User: The target is a bacterial sulfurtransferase of the TusA family.
Target sequence: MDLTNINPEQLLNTCGLTCPMPLLKTKKFLKGMKEGQILEIHGNDPGSKNDIPAWGNKNGNEFLGMSDIDDGVTRYFIKKG
Starting antibody Fv: VH: QVQLQQSGAELVRPGTSVKISCKASGYFSEEAFIGWVKQRPGHGLEWIGDINYYGPAANYNEKFKGKATLTADTSSSTAYMQLSSLTSEDSAVYFCATESELEEYWGQGTTLTVSS VL: DIQMTQSSSSFSVSLGDRTTITCKASEDVGGIVAWFQQKPGNAPRLLISGTMFLQTGVPSRFSGSGSGKDYTLSITSLQTEDVATYYCQQEFTDPETFGGGTKLEIK

Predicted complex (target, then binder):
Amino acid sequence: MDLTNINPEQLLNTCGLTCPMPLLKTKKFLKGMKEGQILEIHGNDPGSKNDIPAWGNKNGNEFLGMSDIDDGVTRYFIKKG
Amino acid sequence: QVQLQQSGAELVRPGTSVKISCKASGYFSEEAFIGWVKQRPGHGLEWIGDINYYGPAANYNEKFKGKATLTADTSSSTAYMQLSSLTSEDSAVYFCATESELEEYWGQGTTLTVSS
Amino acid sequence: DIQMTQSSSSFSVSLGDRTTITCKASEDVGGIVAWFQQKPGNAPRLLISGTMFLQTGVPSRFSGSGSGKDYTLSITSLQTEDVATYYCQQEFTDPETFGGGTKLEIK
């Protein structure tokens, strides 16, 4: 996963939420995005590290990758299909 | 609070089309979708599709592609569903609902009767 | 499409009793399950989203649980206003699908 050249159009913060709410918010947010746009998602829920990647390729979307940043936050990148 | 007001009951003949309206009042997000649900006695609830109020992209259940056409008019805060080539299988109550993270609001329902 | 199965079409229960309504998905739906209440002549009302998250204004006697394919809605201390039909819904995979409904009646 090479995240250095990703240029997301939108940012969704789900920090403070626990499974399955980060995924639910991600799904609903992606629904309003245009095909080809990239969503960056932030979350600090450990369960989402499995859930978001597993879901991220569903419904024509493409999971581009994830990385950990400060304070237990993980970034996820999904391209709208 | 958001309120959704749907157009009144329709009695129509097979083979015709009908257009059901769903007018929103009150505050809602620019990214909110209006979803449409079909309810027939004994068949439960079926999701038809949804449409974004402020960008006219619509999403459809494959089962209803070709049957339903969703549109929206942002100046009047009204979403529309047109049902075409009507048959008795289209007789149902149709609901519109907001699809937002804050609260879910439903219209009162529109009864469609397709009678020969 | 994911099927949502509510095995009981109706229950008869006494006022004040606890009751549960079950919903089984044909596939794992990741906890993305909602519960709705519908009374005759009315639109559905969202009670619970994300398996267990109670909506504003919904009485605390309603609760939800479950994971994977198996989900439940519980009502403690049943009251007369709880007489309704209850539907589960998955939002994990398009198209969103509903269970067939479970009607609660008073004995």

Model: All structures and changes in binding here are computed predictions, and none is confirmed by measurement.

User: Numbering sequentially along the heavy chain (HC) and light chain (LC), HC Asn52 has no steady target contact. What does Asn52→Tyr do?

Model: Predicted binding is about the same, so the parent sequence stays. Tyrosine makes no steady contact either, although HC Glu31 now packs against target Phe29.

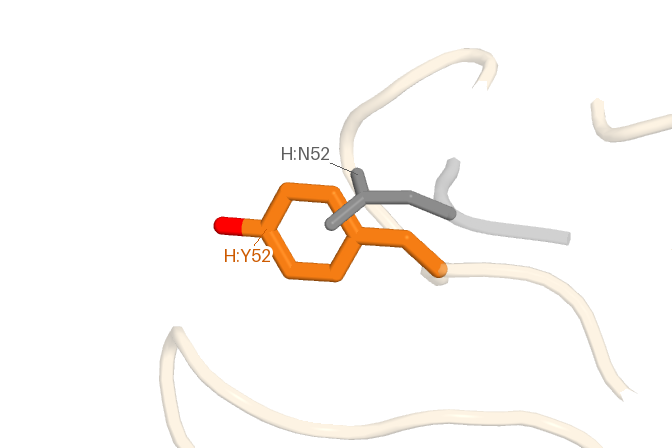
HC Asn52→Tyr has no target residue close enough to draw; close-ups show old side chains gray, new ones orange and target residues blue. In every panel, a dashed line is a polar contact in that particular model; the text goes by what most predictions agree on, which may be fewer bonds.

User: LC Phe53 rests on target Met21. What about Phe53→Tyr?

Model: The modelled interaction hardly changes, and Phe53 stays. Tyrosine keeps the Met21 contact and hydrogen-bonds to target Thr18 and the Cys19 backbone. Those bonds may only replace ones made with water.

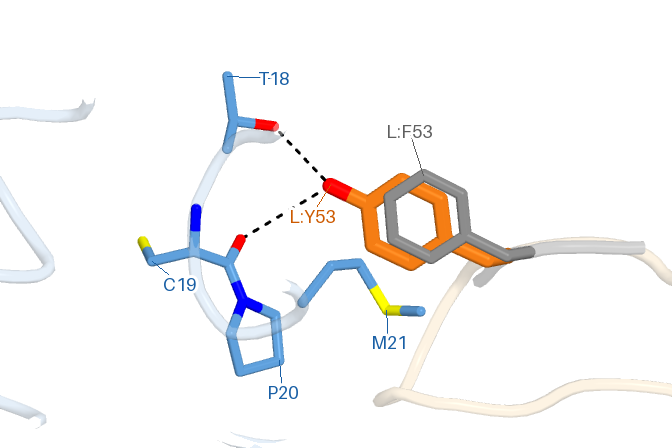
LC Phe53→Tyr with target Thr18, Cys19, Pro20 and Met21.

User: HC Glu99 forms a salt bridge with target Lys31, HC Glu101 packs on Lys25, and LC Phe92 on Leu23, Trp55 and Lys58. What happens with HC Glu99→Arg/HC Glu101→Arg/LC Phe92→Leu?

Model: Predicted binding is similar, and the parent sequence stands. Arg99 sits near the like charge of target Lys28, Arg101 loses contact, and Leu92 keeps only Trp55. New salt bridges, from LC Asp94 to target Lys31 and LC Glu96 to Lys27, may compensate.

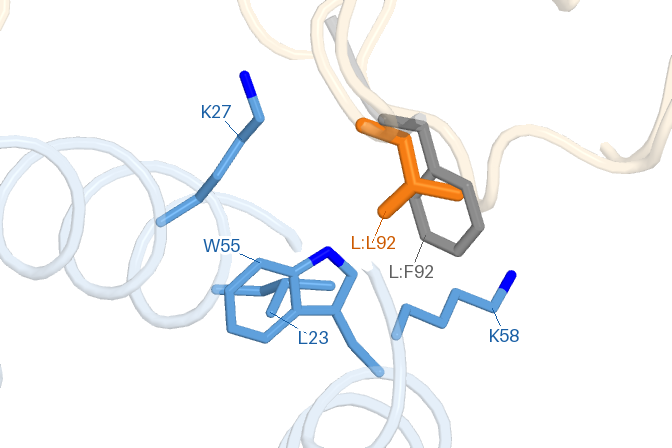
LC Phe92→Leu with target Leu23, Lys27, Trp55 and Lys58.

User: And LC Phe53→Pro, replacing the ring that touches target Met21?

Model: It makes little predicted difference and is not kept. Proline also packs on Met21, so this contact seems not to need an aromatic ring.

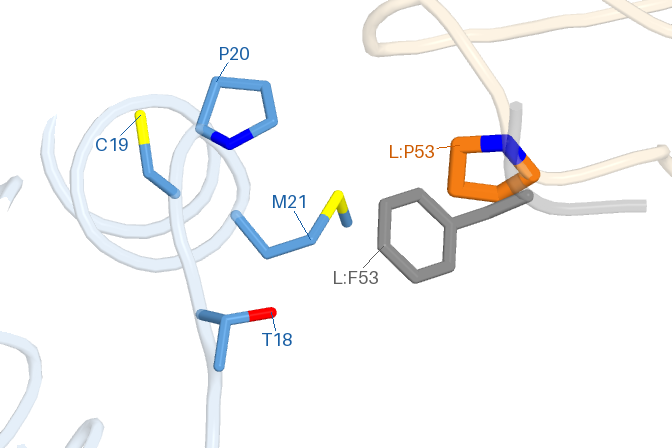
LC Phe53→Pro with target Thr18, Cys19, Pro20 and Met21.

User: HC Glu31 has no steady contact, HC Phe33 lies against target Lys31 and Gly32, and LC Gly50 grazes Pro20, Met21 and Leu24. How does HC Glu31→Lys/HC Phe33→Tyr/LC Gly50→Asn fare?

Model: It is a poorer predicted binder and is dropped. HC Lys31 packs on target Phe29, Tyr33 on Lys28 and Lys31, and Asn50 on Pro20 and Met21, while HC Glu99 loses its salt bridge. Added positive charge near the target's lysines, or a polar group on its nonpolar patch, could be responsible, but no mutation is isolated.

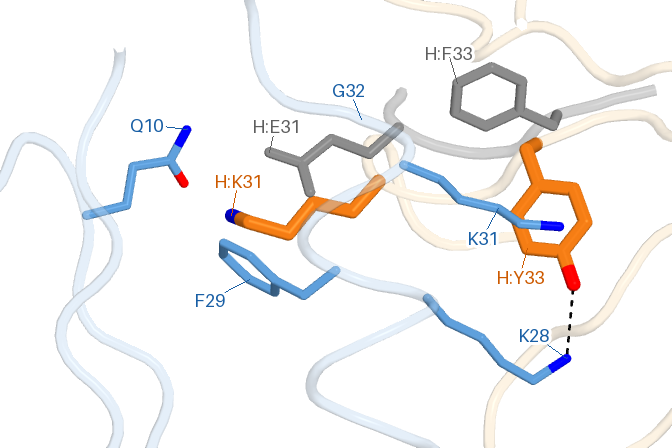
HC Glu31→Lys/HC Phe33→Tyr with target Gln10, Lys28, Phe29, Lys31 and Gly32.

User: HC Asn59 brushes target Lys31, LC Gly30 brushes Pro20, and LC Glu96 pairs with Lys31. What about HC Asn59→Ser/LC Gly30→Gln/LC Glu96→Lys?

Model: Predicted binding holds level, and the parent sequence remains. Ser59 has no steady contact, and Gln30 only skims the target. Lys96 faces the like charge of target Lys31, and LC Asp94 loses its bridge to Lys27. The contacts don't explain why this is tolerated.

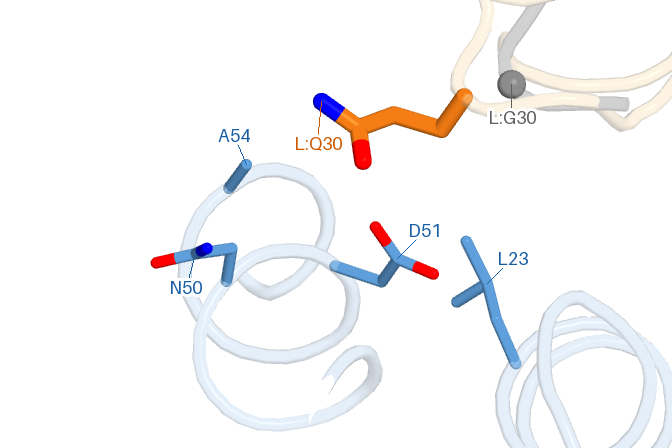
LC Gly30→Gln with target Leu23, Asn50, Asp51 and Ala54.

User: LC Gly31 just reaches target Pro20. What does Gly31→Phe do?

Model: The modelled interaction is essentially unchanged, so glycine stays. The ring packs against target Cys19 and Pro20, apparently to little benefit.

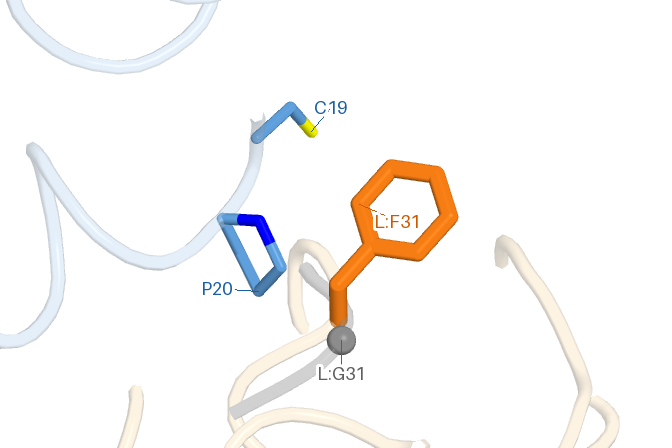
LC Gly31→Phe with target Cys19 and Pro20.

User: LC Phe92 packs on target Leu23, Trp55 and Lys58, with a backbone hydrogen bond to Trp55. And Phe92→Trp?

Model: It is predicted to bind about as tightly and is not adopted. Tryptophan keeps those contacts and adds target Ala54, so the site seems to have room for a larger ring without rewarding it.

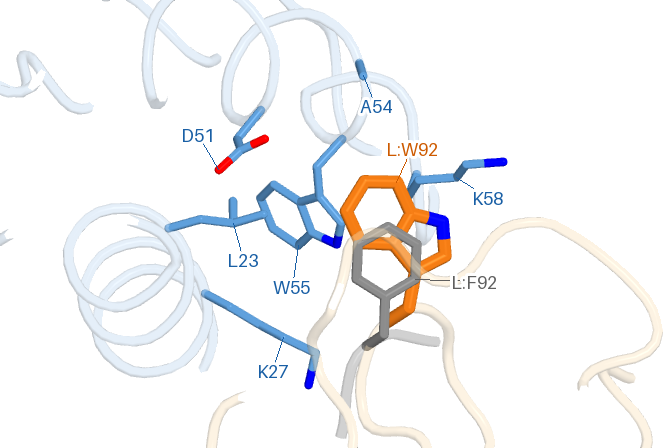
LC Phe92→Trp with target Leu23, Lys27, Asp51, Ala54, Trp55 and Lys58.

User: LC Ile32 sits against target Pro20 and Leu24. How does Ile32→Leu do?

Model: The modelled interaction gets stronger, and this variant becomes the parent sequence. Leucine keeps both contacts and reaches target Leu23, while LC Glu96 gains a salt bridge to Lys27. Branching one carbon farther from the backbone probably fits this nonpolar patch better.

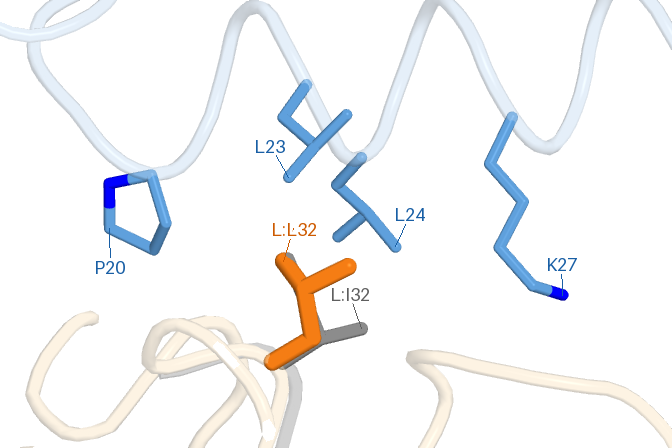
LC Ile32→Leu with target Pro20, Leu23, Leu24 and Lys27.

User: HC Gly55 makes no steady contact. What about Gly55→Asn?

Model: Predicted binding stays comparable, and the mutation is left behind. Asparagine only grazes target Gly32 and Lys34, probably too lightly to matter.

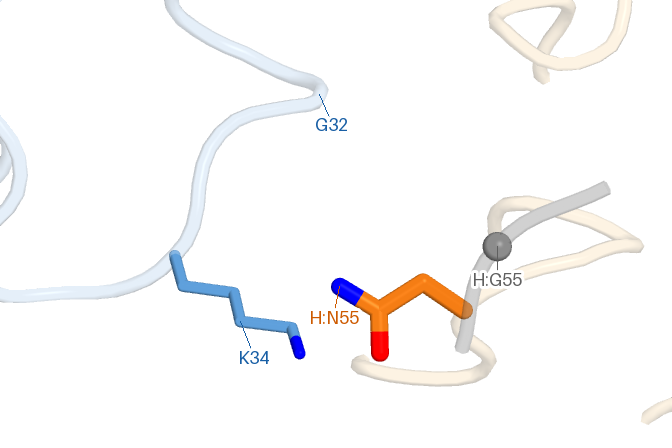
HC Gly55→Asn with target Gly32 and Lys34.

User: In this parent sequence, HC Glu99 only brushes target Lys28. What does Glu99→Asp do?

Model: There is no clear change in predicted binding, so Glu99 stays. Aspartate forms salt bridges with target Lys28 and Lys31. Their gain may be offset by the cost of taking charged groups out of water.

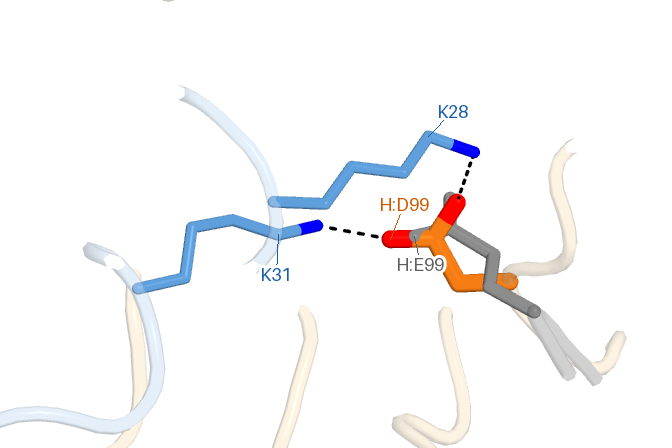
HC Glu99→Asp with target Lys28 and Lys31.

User: HC Phe33 touches target Lys31 and Gly32, LC Leu32 covers Pro20, Leu23 and Leu24, and LC Phe92 meets Leu23, Trp55 and Lys58. What about HC Phe33→Tyr/LC Leu32→Glu/LC Phe92→Trp?

Model: This variant is predicted to bind far more weakly and is discarded. Its placement on the target is too uncertain to describe contacts. Burying Glu32's charge against nonpolar residues is a plausible cause. Trp92 alone was tolerated earlier, but Tyr33 appeared in another weaker variant and may contribute.

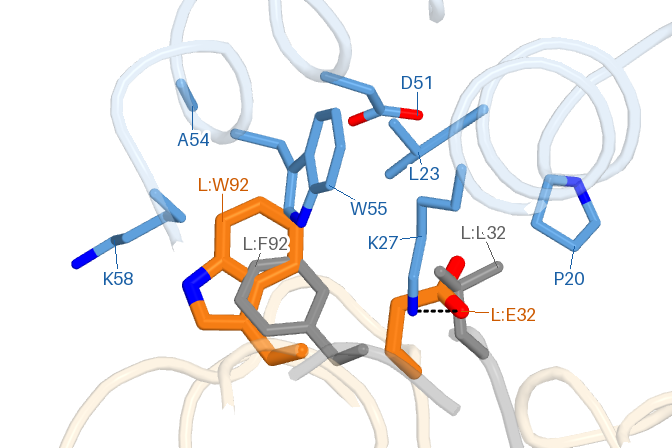
LC Leu32→Glu/LC Phe92→Trp with target Pro20, Leu23, Lys27, Asp51, Ala54, Trp55 and Lys58.

User: LC Asp94 has a salt bridge to target Lys27 and a backbone hydrogen bond to Asn59. How does Asp94→Tyr fare?

Model: It is a better predicted binder and becomes the parent sequence. Tyrosine gives up the bridge but keeps the backbone bond and packs on target Asn59, to which LC Thr93 now hydrogen-bonds. Target Pro20 gains contact with LC Phe53 and loses it with LC Leu32. A closer fit around Asn59 likely outweighs the lost charge pair, especially as LC Glu96 still pairs with Lys27.

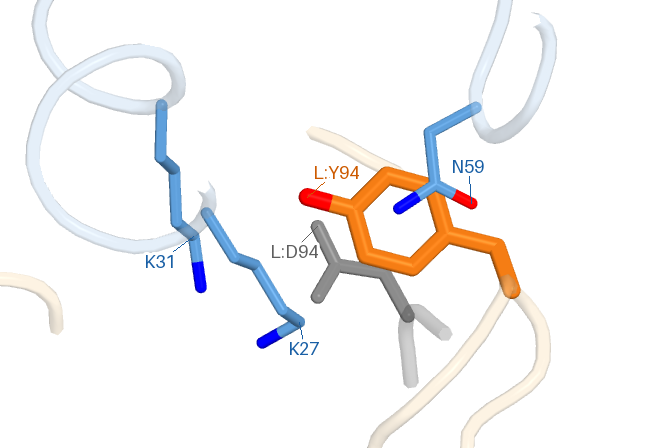
LC Asp94→Tyr with target Lys27, Lys31 and Asn59.

User: LC Gly50 skims target Pro20 and Leu24, LC Thr93 packs on Lys58 and bonds to Asn59, and LC Glu96 pairs with Lys27. What happens with LC Gly50→Val/LC Thr93→Gln/LC Glu96→Gln?

Model: Predicted binding is much weaker, so the parent sequence is retained. Val50 packs on target Leu24, Gln93 bonds to Lys58 instead of Asn59, and Gln96 scarcely reaches Lys27. LC Phe53 also loses target Pro20. The lost polar contacts or crowding at position 50 could be responsible, but their effects cannot be separated.

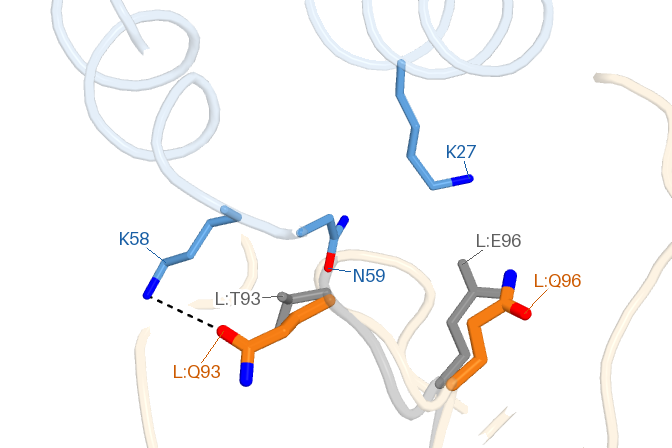
LC Thr93→Gln/LC Glu96→Gln with target Lys27, Lys58 and Asn59.

User: HC Asn52 has no steady contact, LC Gly30 grazes target Pro20 and Leu23, and LC Phe92 packs on Leu23, Trp55 and Lys58. What about HC Asn52→Tyr/LC Gly30→Leu/LC Phe92→Tyr?

Model: The variant is predicted to bind more tightly and is carried forward. Leu30 packs on target Leu23 and Asp51. Tyr92 leaves Leu23 but keeps Trp55, Lys58 and the backbone bond. Tyr52 still makes no steady contact and changed little alone, so the LC pair is the likelier source, perhaps by covering more surface together.

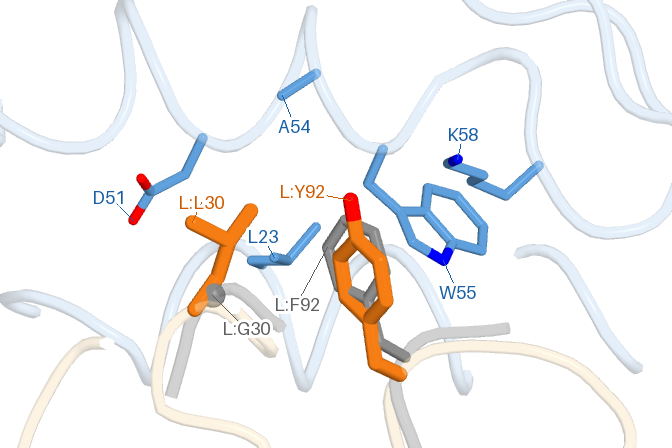
LC Gly30→Leu/LC Phe92→Tyr with target Leu23, Asp51, Ala54, Trp55 and Lys58.

User: Which design is best overall, and what does this target want from a binder?

Model: The best carries HC Asn52→Tyr/LC Gly30→Leu/LC Ile32→Leu/LC Phe92→Tyr/LC Asp94→Tyr. It is a far better predicted binder than the start, with a confidently modelled interface.
Final sequence: VH: QVQLQQSGAELVRPGTSVKISCKASGYFSEEAFIGWVKQRPGHGLEWIGDIYYYGPAANYNEKFKGKATLTADTSSSTAYMQLSSLTSEDSAVYFCATESELEEYWGQGTTLTVSS VL: DIQMTQSSSSFSVSLGDRTTITCKASEDVLGLVAWFQQKPGNAPRLLISGTMFLQTGVPSRFSGSGSGKDYTLSITSLQTEDVATYYCQQEYTYPETFGGGTKLEIK

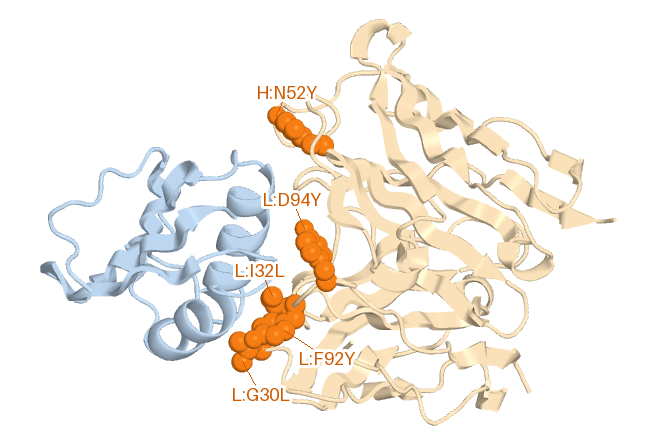
The final complex, with the target pale blue, the binder pale orange and side chains that differ from the start as orange spheres.

The predictions favor nonpolar cover for target Pro20, Met21, Leu23 and Leu24, supplied by leucines at LC 30 and 32 and a tolerant position at LC 53. They favor tyrosine at LC 94 against target Asn59, alongside LC Thr93's hydrogen bond. An aromatic ring at LC 92 suits target Trp55 and Lys58, and backbone bonds from LC 91, 92 and 94 help hold this loop on the target.

Acidic residues meet the target's lysines: HC Asp50 and Glu99 pair with Lys31, which HC Phe33 also packs against, HC Glu101 with Lys25, and LC Glu96 with Lys27. Some charge reversals are tolerated, however, and extra salt bridges alone need not improve predicted binding.

On the less certain evidence of combined mutations, the predictions argue against a charge at LC 32, tyrosine at HC 33, enlarging LC Gly50, and giving up the LC Thr93 and Glu96 contacts together.